# Substitutions in a minibinder against a Pedobacter response regulator

Target, a response regulator from Pedobacter (possibly a single domain of it): MKKILIIGTNEPIVKTIARLIEKNGQFIAETATNITEALQTCEQHALCLILIGAGINEADEQQFMQFLKTDYPNIPVIRHYGGGSGLLYAEIHQALGTLPQP

Starting design, a 74-residue minibinder: SLSEEERERLAEERDRQYFRAEAEGDARRIKALRAQGGEGAREAERRVRFNEEALKFMVSEEQVRAYREMVRRV

This is the structural model for those sequences.
Amino acid sequence: MKKILIIGTNEPIVKTIARLIEKNGQFIAETATNITEALQTCEQHALCLILIGAGINEADEQQFMQFLKTDYPNIPVIRHYGGGSGLLYAEIHQALGTLPQP
Amino acid sequence: SLSEEERERLAEERDRQYFRAEAEGDARRIKALRAQGGEGAREAERRVRFNEEALKFMVSEEQVRAYREMVRRV
């Protein structure tokens, strides 16, 4: 199964997103509550998508994006802060291109 | 302090609340697009169709119906 990394500092929210991602059996969720854990996860697992949630400051996010651009340039990255950003599962499939196009 | 059954029940409630909040946010976006008319309204309907297709991969038909009703109202 394909693996998705969820990064965020609010552990209850990150766990909720992970459960929703795994619910239909298509994905395995990896979680990180800070950029150090996220870097380790990228090196330990083959990821198809990275989801950056709330709580990661701008400097850390930029450092992580630069790391990905250099070492993992083909992994799509989306930002999902909750609320009005869109439906979680729809944003995942849009980033992966896995739904029938209208 | 919580049994496994209680933890599962609380997790399911958190999942439902999370879905509802996201669906309400999307419905507000759909309402705004519909209010634009013309291309905005067409984009709204394309977005609703895409979201409904994506939601089919969720385990609950009730959640799909809730989203559909929510966007119908706006």
């Amino acid at each position: 199964m394909k693996k998705i990394l969820i990064i965020g500092t609010n552990e209850p929210i990150v766990k909720t997103i992970a459960r929703l991602i795994e619910k239909n059996g298509q994905f395995i969720a990896e979680t990180a509550t800070n950029i150090t854990e996220a870097l380790q996860t990228c090196e330990q697992h083959a990821l198809c998508l990275i989801l950056i949630g709330a709580g990661i400051n701008e400097a850390d996010e930029q450092q992580f994006m630069q790391f990905l651009k250099t070492d993992y340039p083909n992994i799509p990255v989306i930002r999902h802060y909750g609320g009005g950003s869109g439906l979680l599962y729809a944003e995942i499939h849009q980033a992966l291109g896995t739904l029938p196009q209208p | 302090s919580l049994s496994e059954e209680e933890r599962e029940r609380l997790a399911e409630e958190r999942d439902r609340q999370y879905f509802r909040a996201e669906a309400e946010g999307d419905a507000r976006r759909i309402k705004a697009l519909r209010a634009q008319g013309g291309e905005g309204a067409r984009e709204a309907e394309r977005r609703v169709r895409f979201n409904e297709e994506a939601l089919k991969f969720m385990v609950s038909e009730e959640q799909v119906r809730a989203y559909r009703e929510m966007v119908r109202r706006v």

The site includes two helical stretches of the target, one bearing Thr16, Ile17, Arg19, Leu20 and Lys23, the other Leu88, Tyr89, Ala90, His93 and Gln94. A strand supplies His80, and loops supply Asn24, a glycine-rich segment leading to Leu87, and the tail from Leu99 to Pro102.

All structures and binding outcomes described here are computed, and none has been measured. Each design is made from, and compared with, the best one so far, called the reference, which is initially the starting design.

## Design 1: Glu22 to Pro

Changing Glu22 to Pro in binder helix 1 is predicted to impair binding severely. The glutamate hydrogen-bonds to target His80 and the backbone of Leu88, and lies against Leu87 and Leu88. The variant cannot be placed reliably, probably because proline lacks the groups for these bonds and also strains the helix. The reference is unchanged.

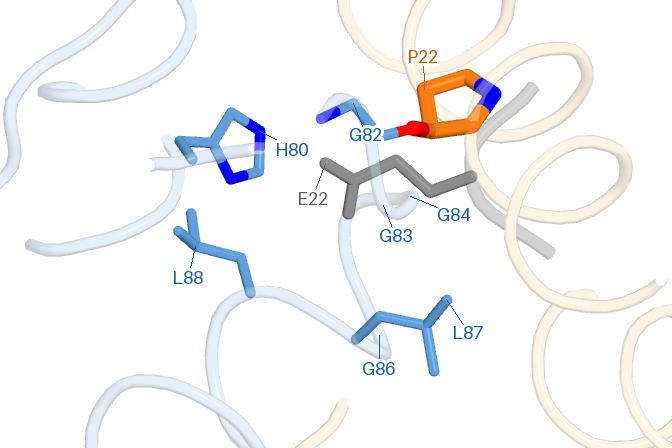
Glu22 to Pro, with the old side chain in gray, the new one in orange, and target residues including His80, Leu87 and Leu88 in blue. Dashes in these pictures mark polar contacts in a single prediction; the text counts only contacts that most of the models share.

## Design 2: Tyr18 to Leu

With Tyr18 to Leu, also in helix 1, predicted affinity falls. The tyrosine rests on target Thr16, Ile17 and Leu20 while hydrogen-bonding to His80. No dependable complex emerges with leucine, which suggests that a smaller, purely nonpolar side chain cannot stand in for the ring and hydroxyl. Tyr18 stays.

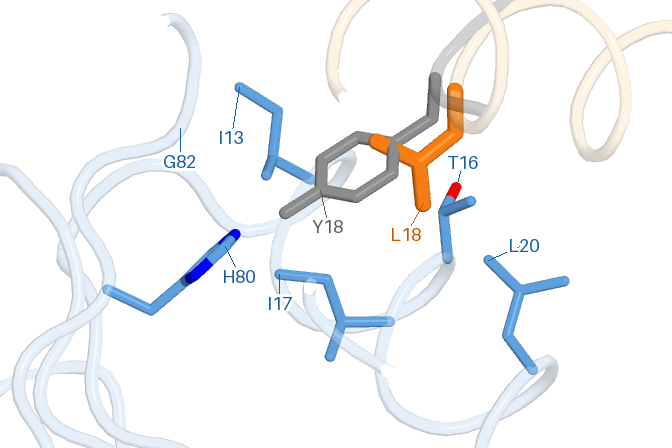
Tyr18 to Leu, beside target Thr16, Ile17, Leu20 and His80.

## Design 3: Glu22 to Asp

Shortening Glu22 to Asp is predicted to be harmless. Aspartate keeps the hydrogen bonds to target His80 and the Leu88 backbone, adds one to the Gly83 backbone, and sits against Gly86 and Leu87. Binder Tyr18 also settles against His80. The carboxylate seems to matter more than its reach, but without a gain the substitution is not adopted.

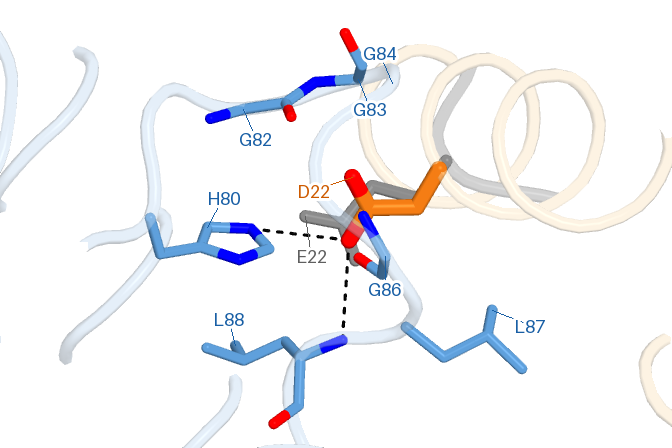
Glu22 to Asp, with target His80, Gly83, Gly86, Leu87 and Leu88.

## Design 4: Arg29 to Tyr

Arg29 to Tyr, further along helix 1, leaves predicted affinity about level. The arginine donates a hydrogen bond to the backbone of target Gly84, whereas tyrosine finds no lasting partner. That bond apparently contributes little, and the reference stands.

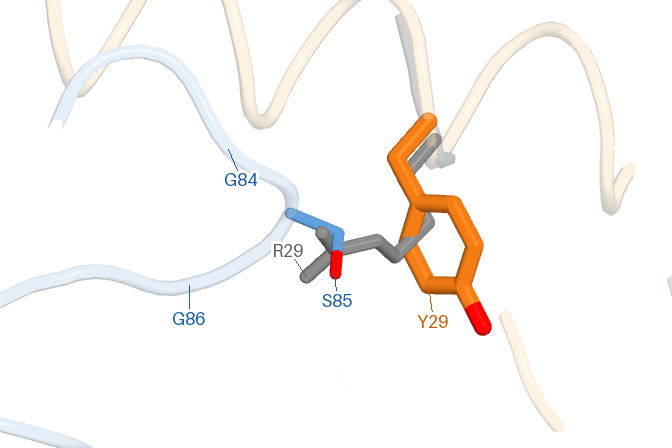
Arg29 to Tyr, near target Gly84, Ser85 and Gly86.

## Design 5: Ala23 to Thr

The modelled interaction is essentially unchanged by Ala23 to Thr in helix 1. Both side chains only graze target Leu87, so the added methyl and hydroxyl seem to have little to engage. Elsewhere, binder Phe57 gains a contact with target Pro100. The substitution is not kept.

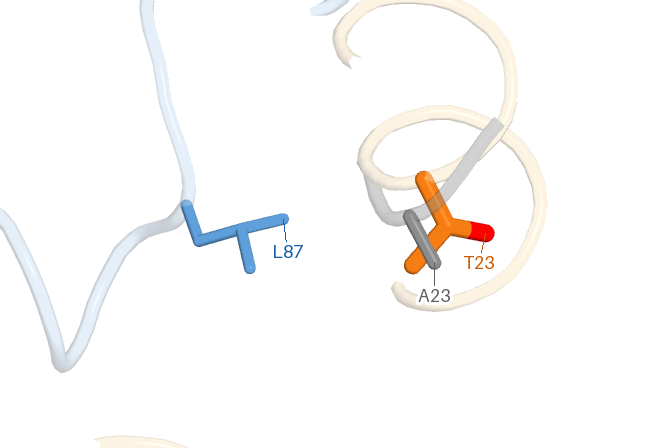
Ala23 to Thr, with target Leu87.

## Design 6: Arg29 to His

Arg29 to His is predicted to be neither helpful nor harmful. Like tyrosine, histidine gives up the bond to target Gly84 and makes no persistent contact in its place, further evidence that this bond is dispensable. The reference retains arginine.

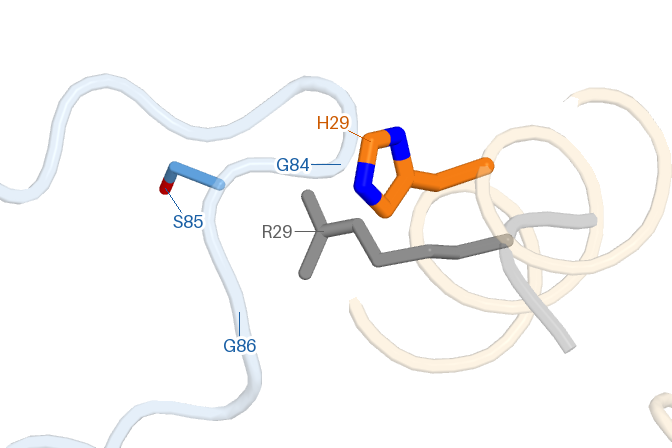
Arg29 to His, alongside target Gly84, Ser85 and Gly86.

## Design 7: Arg14 to His, Glu22 to Trp and Arg47 to Phe

A design combining Arg14 to His, Glu22 to Trp and Arg47 to Phe is expected to be a weaker binder. In the reference, Arg14 in helix 1 only brushes target Thr16 and Arg19, as Arg47 in helix 2 does Gly86. The variant's placement is uncertain. Putting a bulky indole where the carboxylate bonds to target His80 and Leu88 is a plausible cause, but it is not tested alone. None of the three is kept.

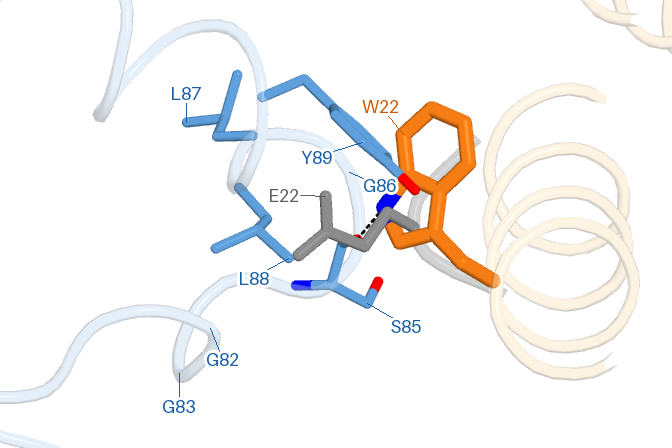
Glu22 to Trp, with target Gly83, Gly86, Leu87, Leu88 and Tyr89.

## Design 8: Tyr18 to Thr

The modelled interaction gets weaker with Tyr18 to Thr, and no reliable bound arrangement is found. Threonine has a hydroxyl but is probably too short to reach target His80 or cover Thr16, Ile17 and Leu20. Together with the leucine result, this suggests that the position needs tyrosine's size and reach, and Tyr18 remains.

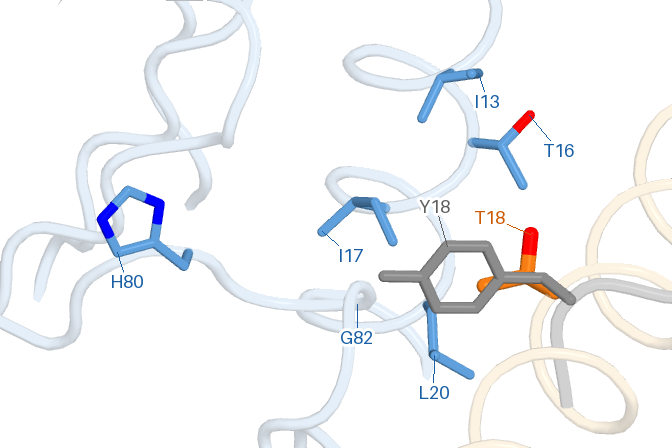
Tyr18 to Thr, with target Thr16, Ile17, Leu20 and His80.

## Design 9: Phe50 to Val

Predicted affinity holds roughly steady with Phe50 to Val in helix 2. The phenyl ring touches target Ala90, Gln94 and Leu99, while the smaller valine reaches only Gln94. The lost contacts seem to cost little in this reference, which is retained.

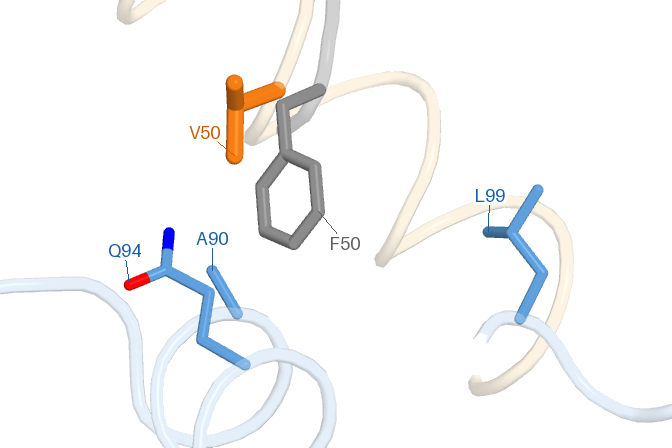
Phe50 to Val, facing target Ala90, Gln94 and Leu99.

## Design 10: Glu22 to Ala, Phe50 to Glu and Tyr67 to Phe

Together, Glu22 to Ala, Phe50 to Glu and Tyr67 to Phe are predicted to be very harmful. The new contacts cannot be assigned with confidence. Alanine cannot make the side-chain bonds to target His80 and Leu88, and Glu50 would bring a charge to the largely nonpolar patch at target Ala90 and Leu99. Phe67, in helix 3, keeps a ring that could still meet target Leu87. The first two seem the likelier causes, though their effects cannot be separated, and all are discarded.

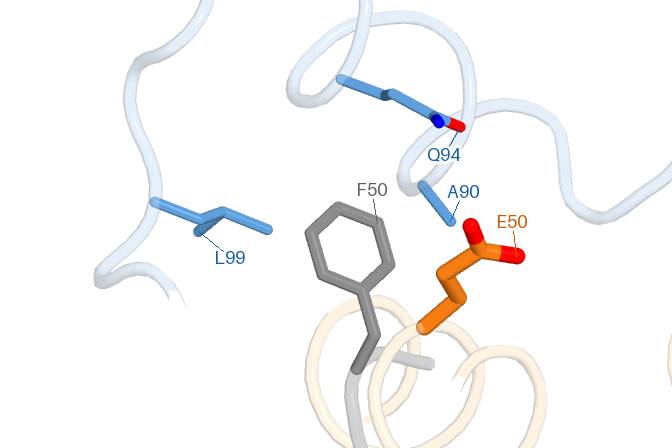
Phe50 to Glu, overlaid on the reference pose, with target Ala90, Gln94 and Leu99.

## Design 11: Arg14 to Leu

Arg14 to Leu is predicted to improve binding. Both residues merely skim target Thr16 and Arg19, and binder Arg29 loses its bond to target Gly84, so the contacts do not explain the gain. Removing a positive charge near Arg19 may relieve repulsion. This design becomes the reference.

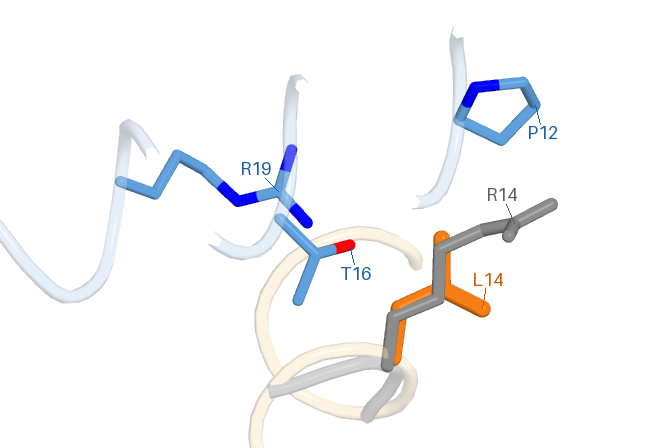
Arg14 to Leu, near target Pro12, Thr16 and Arg19.

## Design 12: Asp15 to Glu

Lengthening Asp15 to Glu in helix 1 is expected to give a binder of similar strength. Aspartate forms a salt bridge with target Arg19 and contacts Leu20. Glutamate keeps both interactions and also bridges to Lys23, while binder Glu8 pairs with Arg19. Such pairs may add little because water competes for the charges. The reference does not change.

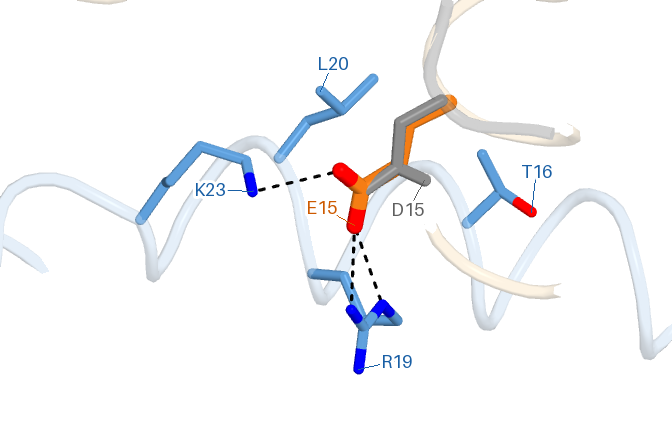
Asp15 to Glu, with target Arg19, Leu20 and Lys23.

## Design 13: Ala11 to Glu, Asp15 to Glu and Phe57 to Leu

With Ala11 to Glu, Asp15 to Glu and Phe57 to Leu, predicted affinity rises. In helix 1, Glu11 forms a salt bridge with target Arg19, which alanine only touched, and Glu15 pairs with Arg19 and Lys23. In helix 2, Phe57 of the reference contacts target Pro102, whereas Leu57 lies against His93 and Leu99 and its backbone hydrogen-bonds to Asn24 and Gln26. Binder Phe50 also picks up target Pro100.

Since Glu15 alone made no clear difference, the gain presumably involves the extra charge at 11, the fit at 57, or the combination. All three substitutions enter the reference.

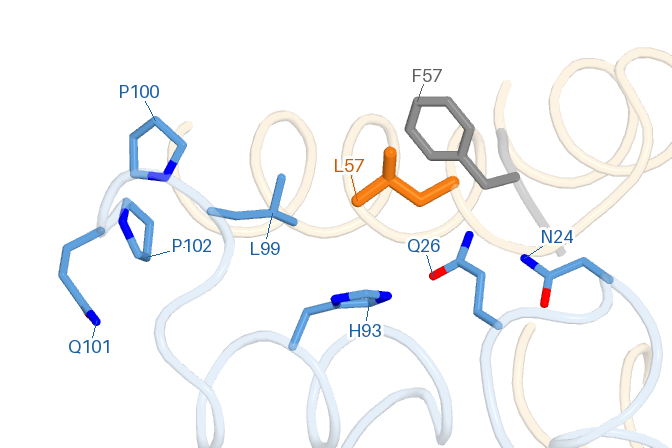
Phe57 to Leu, with target Asn24, Gln26, His93, Leu99 and Pro102.

## Design 14: Met58 to Leu

Met58 to Leu in helix 2 is predicted to impair binding. Methionine spans target Asn24, Phe27, Tyr89 and His93, but leucine retains only Tyr89 and His93, and binder Phe50 loses target Pro100. The shorter, branched side chain seems unable to link the target helix to the neighboring loop, and it is not adopted.

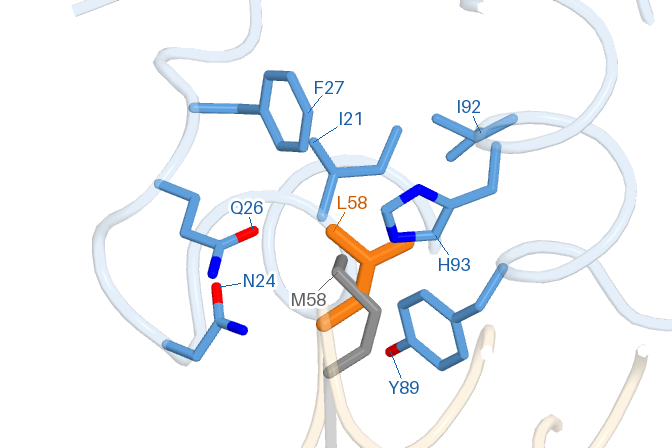
Met58 to Leu, among target Asn24, Phe27, Tyr89 and His93.

## Design 15: Arg46 to Gly, Leu57 to Ile and Tyr67 to Ser

When Arg46 to Gly, Leu57 to Ile and Tyr67 to Ser are combined, the modelled interaction gets much weaker. In the reference, Arg46 meets target Pro102, Leu57 meets His93 and Leu99, and Tyr67 meets Leu87. The variant yields no trustworthy complex. Glycine and β-branched isoleucine may destabilize helix 2, and serine is probably too small to cover Leu87, but no single cause is isolated. The reference stands.

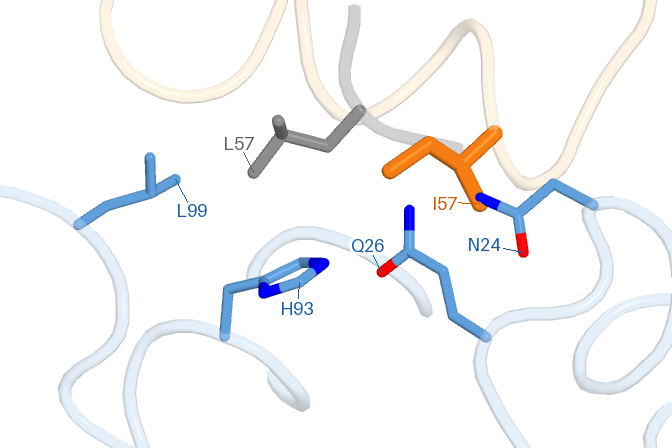
Leu57 to Ile, overlaid on the reference pose, with target Asn24, Gln26, His93 and Leu99.

## Design 16: Met58 to Tyr

Met58 to Tyr is expected to give a much stronger binder. Tyrosine keeps methionine's contacts with target Asn24, Tyr89 and His93, though not Phe27, and adds a hydrogen bond to His93. Binder Ala54 now touches Tyr89 in place of binder Val59, and the Leu57 backbone loses its bond to target Gln26. A long, rigid ring with a polar tip appears to suit this aromatic and polar surface, reaching Asn24 where leucine did not. This design is the new reference.

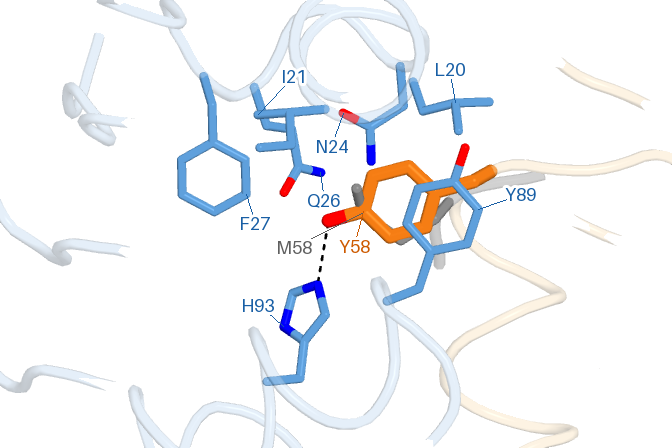
Met58 to Tyr, among target Asn24, Phe27, Tyr89 and His93.

## Design 17: Phe50 to Val, Leu57 to Tyr and Tyr58 to Met

With Phe50 to Val, Leu57 to Tyr and Tyr58 to Met, predicted affinity falls sharply. Val50 keeps target Gln94 and Leu99 but loses Ala90, His93 and Pro102. Tyr57 touches target Pro100 instead of His93 and Leu99 and lacks the backbone bond to Asn24, while Met58 reaches only Tyr89. All three positions thus let go of His93. Undoing the previous gain at 58 probably explains part of the loss, and none of the changes is kept.

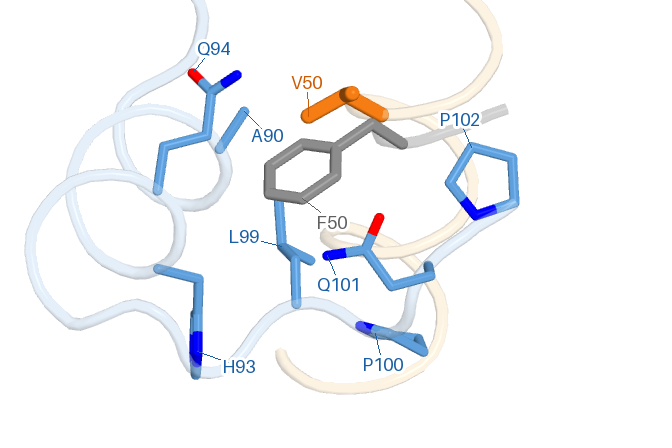
Phe50 to Val, with target Ala90, His93, Gln94, Leu99 and Pro102.

## Design 18: Phe50 to Val

On its own, Phe50 to Val is now predicted to be harmful. Valine again contacts only target Gln94, but the ring it replaces now reaches His93 and Pro102 as well as Ala90, Gln94 and Leu99. That broader footprint may explain why a substitution that was neutral in the starting design has a cost here. Phe50 stays.

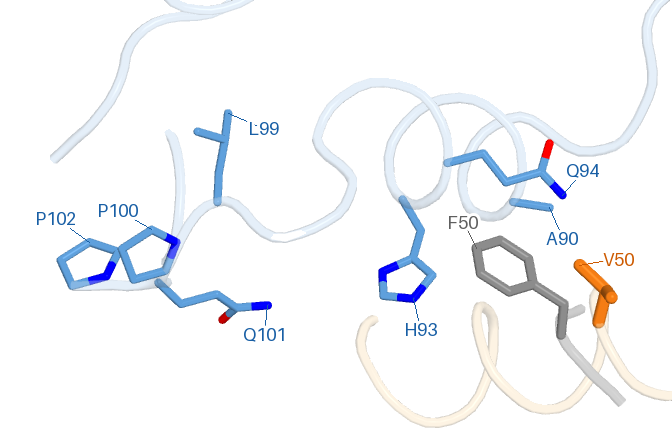
Phe50 to Val, beside target Ala90, His93, Gln94 and the tail from Leu99 to Pro102.

## The final design

Design 16 is the best overall, carrying Ala11 to Glu, Arg14 to Leu, Asp15 to Glu, Phe57 to Leu and Met58 to Tyr. It is expected to be a much stronger binder than the starting design, and its interface is modelled with confidence.

Final sequence: SLSEEERERLEEELERQYFRAEAEGDARRIKALRAQGGEGAREAERRVRFNEEALKLYVSEEQVRAYREMVRRV

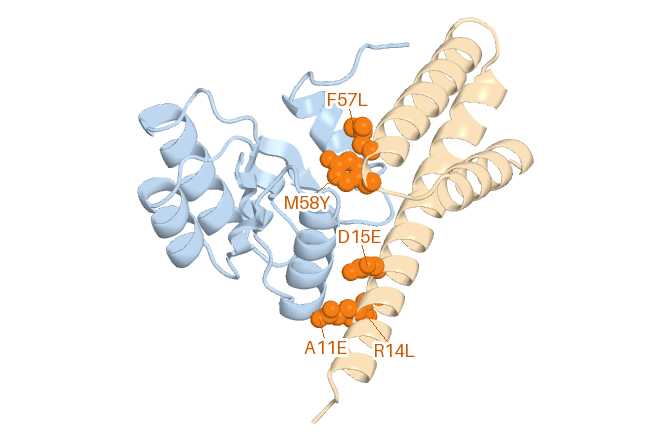
The final complex, with the target in pale blue, the binder in pale orange, and side chains that differ from the start as orange spheres.

## What this target wants from a binder

In binder helix 1, the predictions favor tyrosine at 18, covering target Thr16, Ile17 and Leu20 and bonding to His80, and glutamate or aspartate at 22, bonding to His80 and the Leu88 backbone. Near target Arg19 and Lys23, they favor leucine over arginine at 14. Glutamates at 11 and 15 complement these target charges, though their predicted benefit appears only together with Leu57.

In helix 2, the predictions favor Phe50, Leu57 and Tyr58 gathered around target His93, with tyrosine at 58 giving the largest gain from a single substitution. Binder Asp26, Asn51, Leu55 and Tyr67 surround target Leu87, but none is tested alone. Positions 23 and 29 tolerate the substitutions tried.

The predictions argue against proline at 22, smaller side chains at 18, leucine at 58, and valine at 50 once the ring there is broadly engaged. Every design lacking a carboxylate at 22 also has lower predicted affinity. Extra salt bridges do not guarantee a gain, and a substitution that looks harmless in one design needs checking again once its neighbors change.